# Recognizing a histidine, a nonpolar patch and an arginine on a GATA-type domain

A binder at this site must satisfy different kinds of chemistry on one small, mostly helical surface. A histidine calls for well-placed hydrogen-bond partners, a tryptophan and a leucine offer nonpolar surface beside small residues, and an arginine adds positive charge. The target is a GATA-type domain-containing protein from Streptomycetaceae, and the binder is a 78-residue minibinder. All structures and binding outcomes described here are computed predictions, and none comes from an experiment.

Target sequence: MEHELRAEYADGFSPEDADAVVKTWHVVREAGTTGMCGRELSPAAATRSADDWGKGGVPICHSCGALYLRESP

Starting binder: GNNVSEERIERIVRKVVERLSPHQRRIFKRYGVTADSMREILREEEFDPEWSDRDLFLFILVTVSDRYGIPIAELMAN

Structure prediction before any mutation:
């Protein structure tokens, strides 16, 4: 099973905004829209590789991070 | 944003400190991460206080990594 990061946008932004600001990246399973923490995310939200998790400069959900670390080999 | 009691916060911090490896302790010292740092994390962050000790420990490590700019791979190194 592959993981990816899916965006939670800052207040006042949506996935359709060209300059949307991402507040937090959540870890989801495959093409899922529910963060590992249980937060529901927009299906239209930006995604990025889970390889970006933990490398710095990527604002991550700390709960998702803990649960992702617990499951990672 | 959390309604966790100060007594619960102190218990969590104590258990996290006891669980830190010597390597993790050295990194925390290098970056200036203290027990007060961890208490502030628990006051400000939303988390499930009923998580296991291990899950709470990992939550603190991830949050410290993010706030202090410490590569998570460095904290998790063998």
């Amino acid at each position: 099973m592959e993981h990816e990061l899916r965006a939670e946008y800052a207040d006042g932004f949506s996935p359709e905004d060209a300059d949307a600001v991402v507040k937090t990246w959540h870890v989801v399973r495959e093409a899922g829209t529910t963060g590992m923490c249980g937060r529901e995310l927009s299906p239209a939200a930006a995604t990025r590789s889970a390889d970006d998790w933990g490398k710095g400069g990527v604002p991550i959900c700390h709960s998702c991070g803990a649960l992702y670390l617990r499951e990672s080999p | 944003g959390n309604n966790v009691s100060e007594e619960r916060i102190e218990r969590i911090v104590r258990k996290v400190v006891e669980r830190l490896s010597p390597h993790q302790r050295r990194i925390f010292k290098r970056y200036g991460v203290t027990a007060d740092s961890m208490r502030e994390i628990l006051r400000e962050e939303e988390f499930d206080p009923e998580w296991s000790d291990r899950d709470l420990f990992l939550f603190i490590l991830v949050t410290v990594s993010d706030r202090y700019g410490i590569p998570i791979a460095e904290l998790m190194a063998n």

The binder's fourth helix supplies most of the starting contacts, along the target from H62 to R70, with help from the preceding loop and the fifth helix. Each candidate is made from the best design so far, called the parent, and is compared with it.

## 1. D66Y

Binder D66, on the fourth helix, lies against target H62 and hydrogen-bonds to it. Its replacement by tyrosine is predicted to be severely damaging. The model cannot place the candidate reliably on the target, so there are no new contacts to interpret. A bulky, neutral ring is probably a poor substitute for a short carboxylate beside the histidine.

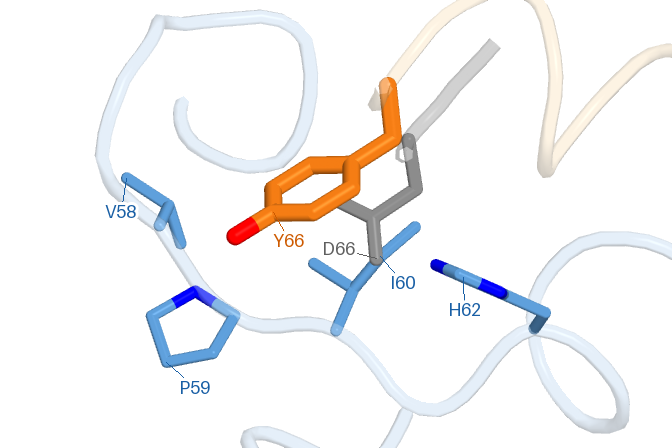
D66Y near target V58, P59, I60 and H62, with the old side chain in gray, the new one in orange and target residues in blue. In every panel, a dashed line is a polar contact in that particular model; only those that persist from model to model count as bonds in the text.

## 2. S52E and T63S

Binder S52 is a loop residue without lasting target contact, while T63, on the fourth helix, touches target H62 and forms a hydrogen bond with it. With glutamate at 52 and serine at 63, the candidate scores above the parent, and both replacements are carried forward.

Binder S63 keeps both interactions with the histidine, and E52 has no steady partner. Losing a methyl group may ease crowding, or the added negative charge may suit a site bearing an arginine, but neither replacement can be credited separately.

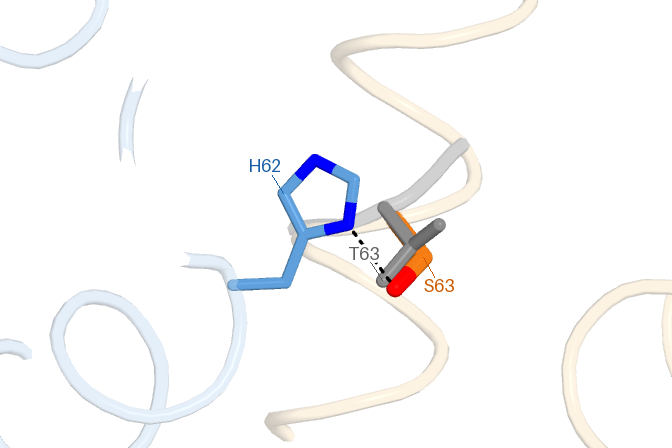
The binder's T63S replacement beside target H62.

## 3. V62I

Binder V62, on the fourth helix, nestles against target W53, H62 and G65. Isoleucine adds a single carbon, and the modelled interaction gets much weaker. No dependable bound arrangement emerges. Because glycine lets a neighbor approach the target backbone closely, valine may already fill the available space.

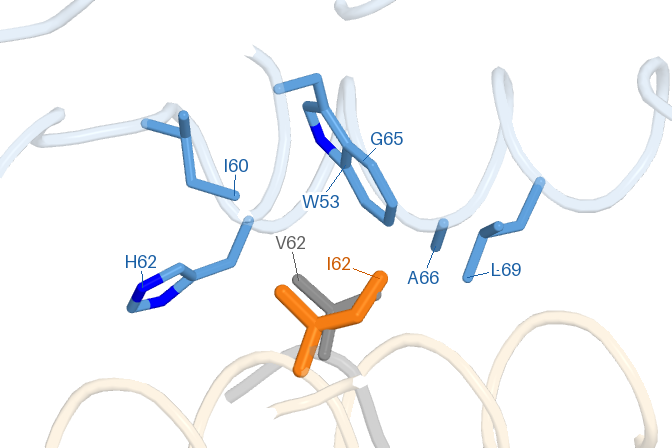
V62I among target W53, I60, H62, G65, A66 and L69.

## 4. E45D and F47W

In the binder's loop, E45 rests against target H62 and hydrogen-bonds to it, while F47 only grazes target S63. Shortening the acid and enlarging the ring together is computed to be unfavorable.

D45 keeps the hydrogen bond but loses the packing, and W47 remains at the margin of contact. The backbone of binder E46 gains a hydrogen bond to target S63. The shorter reach of aspartate could explain the result, although the tryptophan may also contribute.

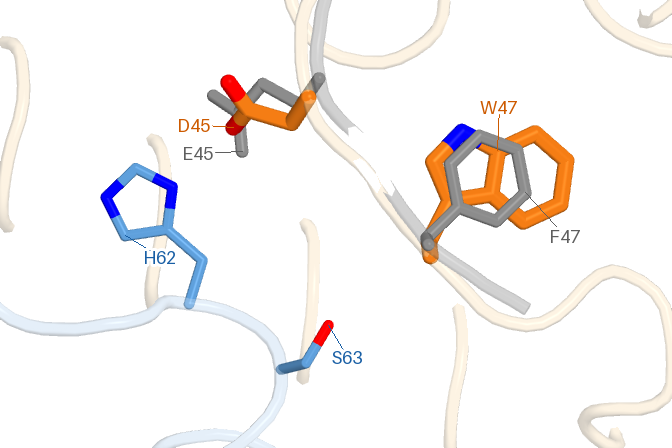
E45D and F47W with target H62 and S63.

## 5. E45I

Isoleucine replaces binder E45, whose side chain provides both packing and a hydrogen bond at target H62. The candidate scores below the parent.

I45 merely brushes the histidine, and its side chain cannot form hydrogen bonds. Elsewhere, binder A73 meets target G54, while binder F59 loses contact with target S63. The likely cost is the removal of a polar partner that reaches the histidine well.

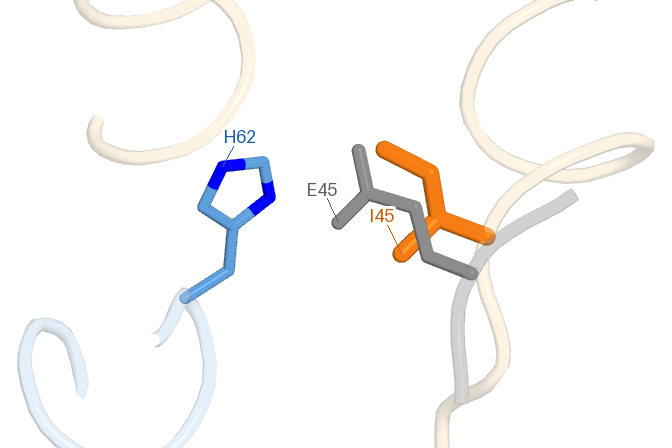
E45I shown with target H62.

## 6. E45Y

Binder E45, the loop's hydrogen-bond partner for target H62, now becomes tyrosine. The modelled interaction gets weaker.

Y45 lies against the histidine without bonding to it. Aspartate preserves only the bond, tyrosine only the packing and isoleucine neither, which suggests that glutamate suits this position because it provides both.

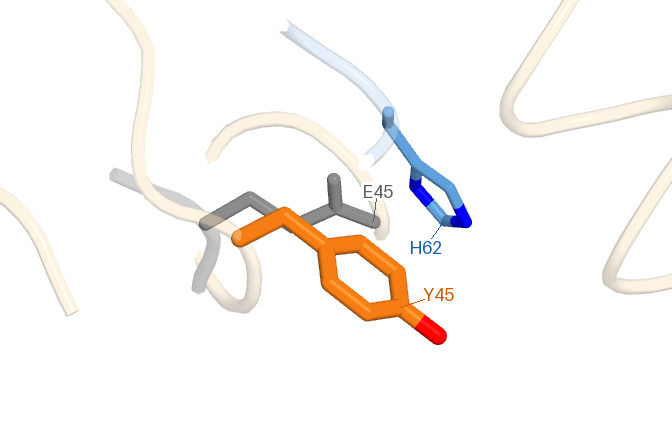
A close view of E45Y and target H62.

## 7. R54E

Binder R54, early in the fourth helix, touches target R70, placing like charges close together. Reversing the binder's charge with glutamate is predicted to be advantageous, and this candidate becomes the parent.

E54 stays in contact with target R70 and forms a salt bridge to it. Binder E52, inherited from candidate 2, now bridges to the same arginine. The gain probably comes from exchanging repulsion for attraction, and it shows how one replacement can give a role to a neighbor that had no steady contact.

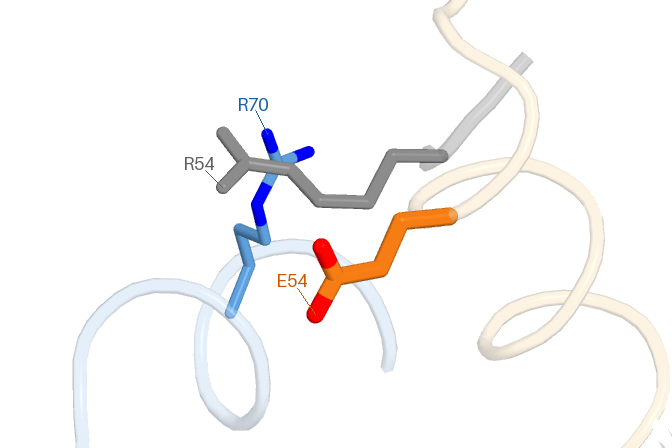
R54E next to target R70.

## 8. V62I

Isoleucine again replaces binder V62, which still touches target W53, H62 and G65 in the parent carrying E54. The candidate scores far below that parent.

This time the contacts can be read. I62 retains those of valine and also reaches target A66 and L69, and the binder's E46 backbone bonds to target S63. However, binder I72 and M76 both lose contact with target L69. The larger side chain seems to act as a wedge, gaining contacts at its neighbors' expense.

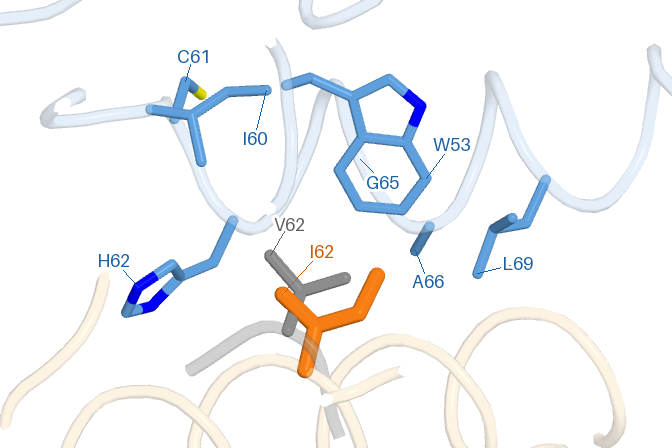
V62I surrounded by target W53, I60, C61, H62, G65, A66 and L69.

## 9. E54F and S63Y

Aromatic rings replace binder E54, salt-bridged to target R70, and binder S63, hydrogen-bonded to target H62. The combination is predicted to be damaging.

F54 finds no stable partner, and the bridge from binder E52 disappears too. Y63 touches the histidine without a hydrogen bond, while binder E45 and M76 lose their packing against target H62 and L69, respectively. New contacts join binder W51 to target A66 and binder I72 to target G54, the latter including a hydrogen bond between backbones. These apparently fail to repay the polar losses, though the cost cannot be divided between the replacements.

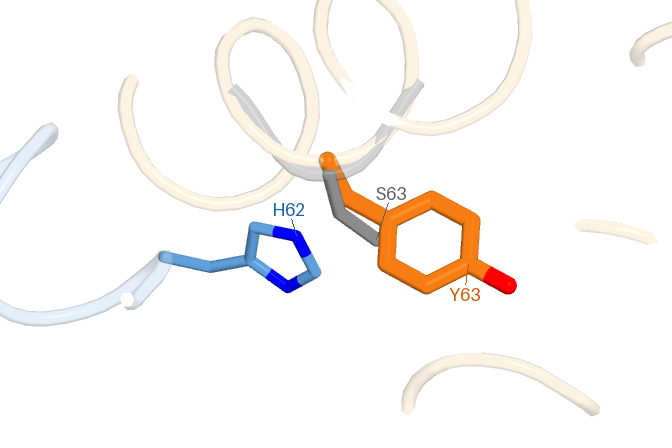
The S63Y replacement beside target H62.

## 10. D66Y

Tyrosine is tried in the current parent at binder D66, which still contacts target H62 and hydrogen-bonds to it. The replacement is computed to be strongly unfavorable.

Y66 leans against target P59 and H62, but the histidine loses its hydrogen bonds to both this position and binder E45. Together with candidate 1, this suggests that extra ring contact cannot replace the polar arrangement that aspartate supports.

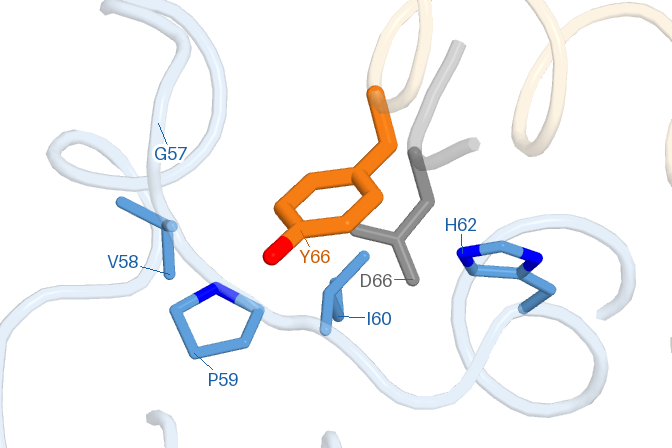
D66Y with target G57, V58, P59, I60 and H62.

## 11. S63F

Binder S63, a small hydrogen-bonding neighbor of target H62, becomes phenylalanine with no accompanying replacement. The modelled interaction gets much weaker.

F63 touches the histidine but loses the bond. As in candidate 9, packing is lost between binder E45 and target H62, and between binder M76 and target L69. Both rings appear too bulky for a position suited to a small hydroxyl residue. The contacts do not establish why the earlier double replacement suffers less.

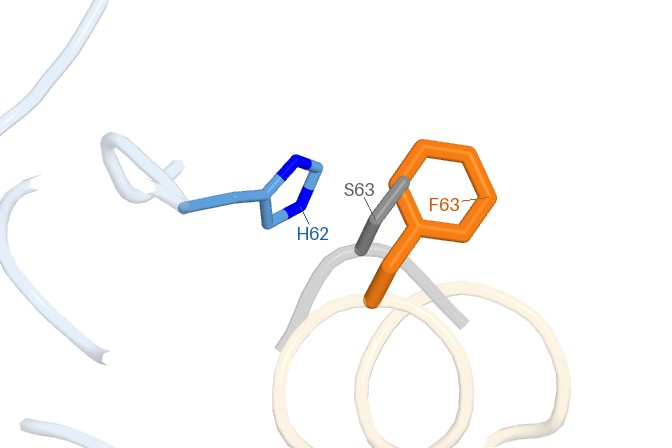
A close view of S63F and target H62.

## 12. I72L

Binder I72, on the fifth helix, covers target W53 and L69. Leucine has the same atoms with different branching, and the candidate scores below the parent.

L72 keeps the tryptophan contact, but both it and binder M76 part from target L69. The binder's E46 backbone gains a hydrogen bond to target S63. Shape seems to matter here as well as nonpolar character, with isoleucine better able to span the patch.

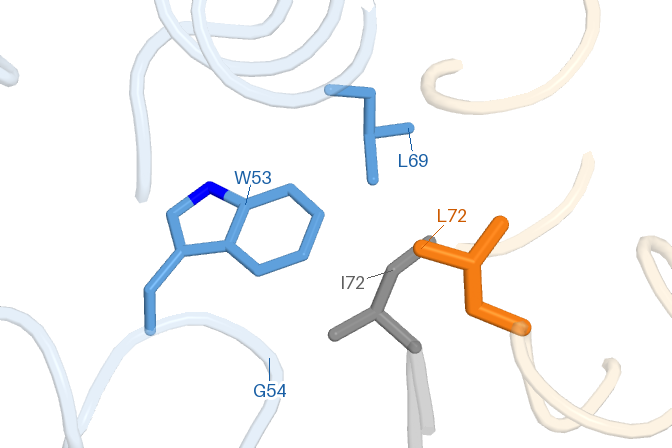
I72L facing target W53, G54 and L69.

## 13. Y31F and I72F

Phenylalanine replaces both binder Y31, a second-helix residue with no persistent target contact, and binder I72, which touches target W53 and L69. The pair is computed to be unfavorable.

F72 keeps both partners, but binder V62 loses target G65 and binder M76 loses target L69. The E46 backbone bond to target S63 reappears, and binder D55 adds packing against target R70. The ring at 72 may displace its neighbors, although an indirect effect of Y31F cannot be excluded.

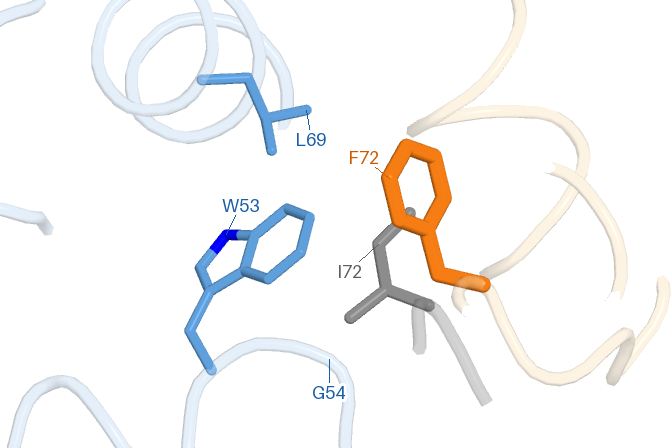
I72F with target W53, G54 and L69.

## 14. D55T

Binder D55, on the fourth helix, forms a salt bridge with target R70. With neutral threonine in its place, the modelled interaction gets stronger, and the replacement passes into the parent.

T55 hydrogen-bonds to the arginine, which retains its salt bridges to binder E52 and E54. Another acid in this cluster may add repulsion and a cost for shedding water, whereas a hydroxyl keeps a polar contact without the extra charge.

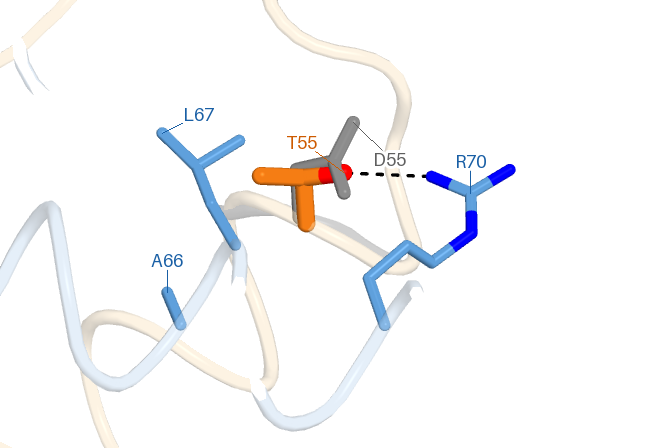
D55T beside target A66, L67 and R70.

## 15. I72R

Arginine takes the place of binder I72 over target W53 and L69. The replacement is predicted to be damaging.

R72 remains against the tryptophan but loses the leucine. Although arginine can interact well with aromatic rings, its flexible, charged side chain probably fits this nonpolar patch less well than compact isoleucine.

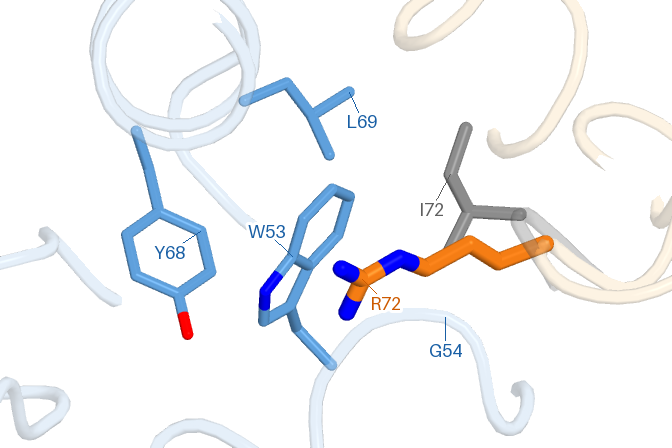
I72R near target W53, G54, Y68 and L69.

## 16. T55W and F59L

Binder T55 hydrogen-bonds to target R70, and binder F59, a helical turn away, lies across target H62 and S63. With tryptophan and leucine at these positions, the candidate scores far below the parent.

W55 contacts target L67 and R70 without the hydrogen bond, and L59 retains only the histidine. Binder L58 also loses target L69, while the binder's E46 backbone bonds to target S63. Either the lost hydroxyl or the reduced coverage at 59 could be responsible, and both may contribute.

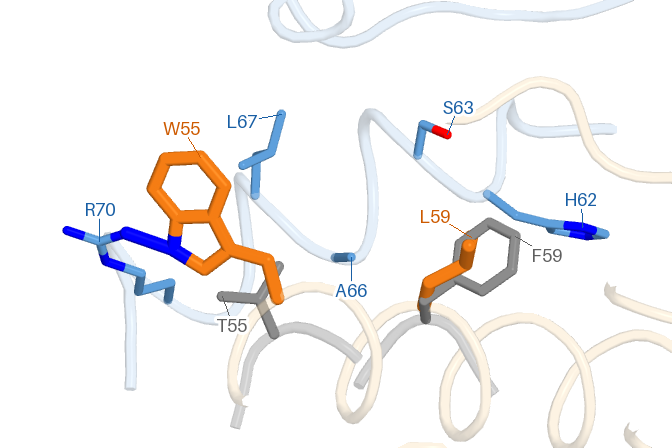
T55W and F59L along target H62, S63, A66, L67 and R70.

## 17. L58Y and F59I

On the binder's fourth helix, L58 touches target A66, L69 and R70, and F59 touches target H62 and S63. When they become tyrosine and isoleucine, the modelled interaction gets weaker.

Both keep their partners, and I59 adds target A66. Binder W51 and T55 reach target C37 and L67, respectively, and the E46 backbone bond to target S63 forms. Yet binder E54 loses its salt bridge to target R70. That loss may outweigh the added contacts, but it cannot be traced to either replacement alone.

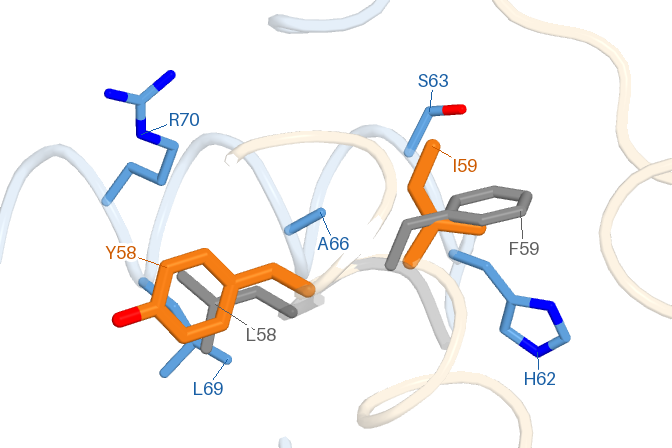
L58Y and F59I with target H62, S63, A66, L69 and R70.

## 18. F59M

Methionine replaces binder F59, whose ring rests on target H62 and S63. This single replacement is computed to be strongly unfavorable.

M59 touches only the histidine. Of the candidates altered at 59, those that lose its contact with target S63 fare worst, suggesting that a broad, rigid ring covers this surface particularly well.

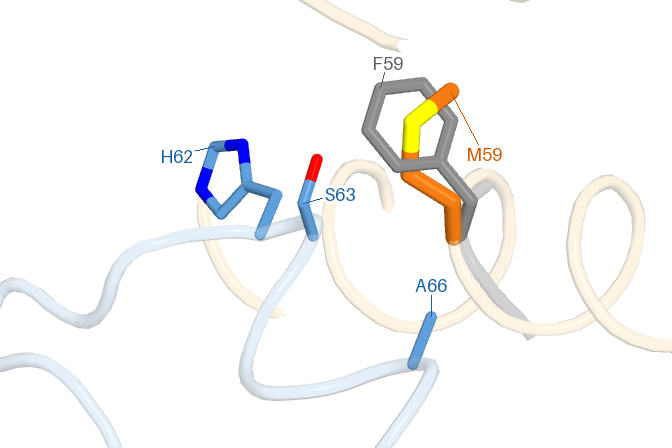
F59M beside target H62, S63 and A66.

## The final design and the site's preferences

The best design is candidate 14, which carries S52E, R54E, D55T and T63S. It scores far above the starting binder, and its interface is predicted with confidence.

Final binder: GNNVSEERIERIVRKVVERLSPHQRRIFKRYGVTADSMREILREEEFDPEWEDETLFLFILVSVSDRYGIPIAELMAN

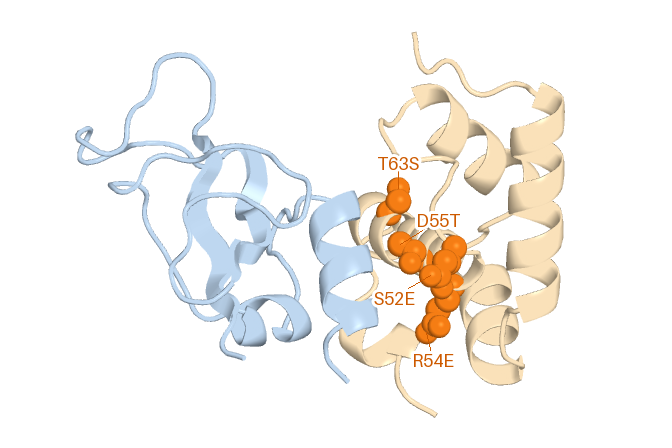
The whole final complex, with the target in pale blue, the binder in pale orange and the side chains that differ from the start as orange spheres.

Around target H62, the predictions favor hydrogen-bond partners of the appropriate reach: glutamate at binder position 45, a small hydroxyl residue such as serine at 63, and aspartate at 66. Around target R70, they favor glutamates at binder positions 52 and 54, accompanied by neutral threonine at 55.

The nonpolar contacts are predicted to depend closely on shape. Binder F59 covers target H62 and S63, binder V62 fits against target W53, H62 and G65, and binder I72 spans target W53 and L69. Binder W51 and L58 add further contact, although neither is varied alone.

The predictions disfavor a positive charge at binder position 54, aromatic rings in place of the histidine's polar partners, extra bulk at 62, and even seemingly conservative replacements at 59 and 72. They favor preserving the existing polar bonds and close fit over adding contacts that disturb them.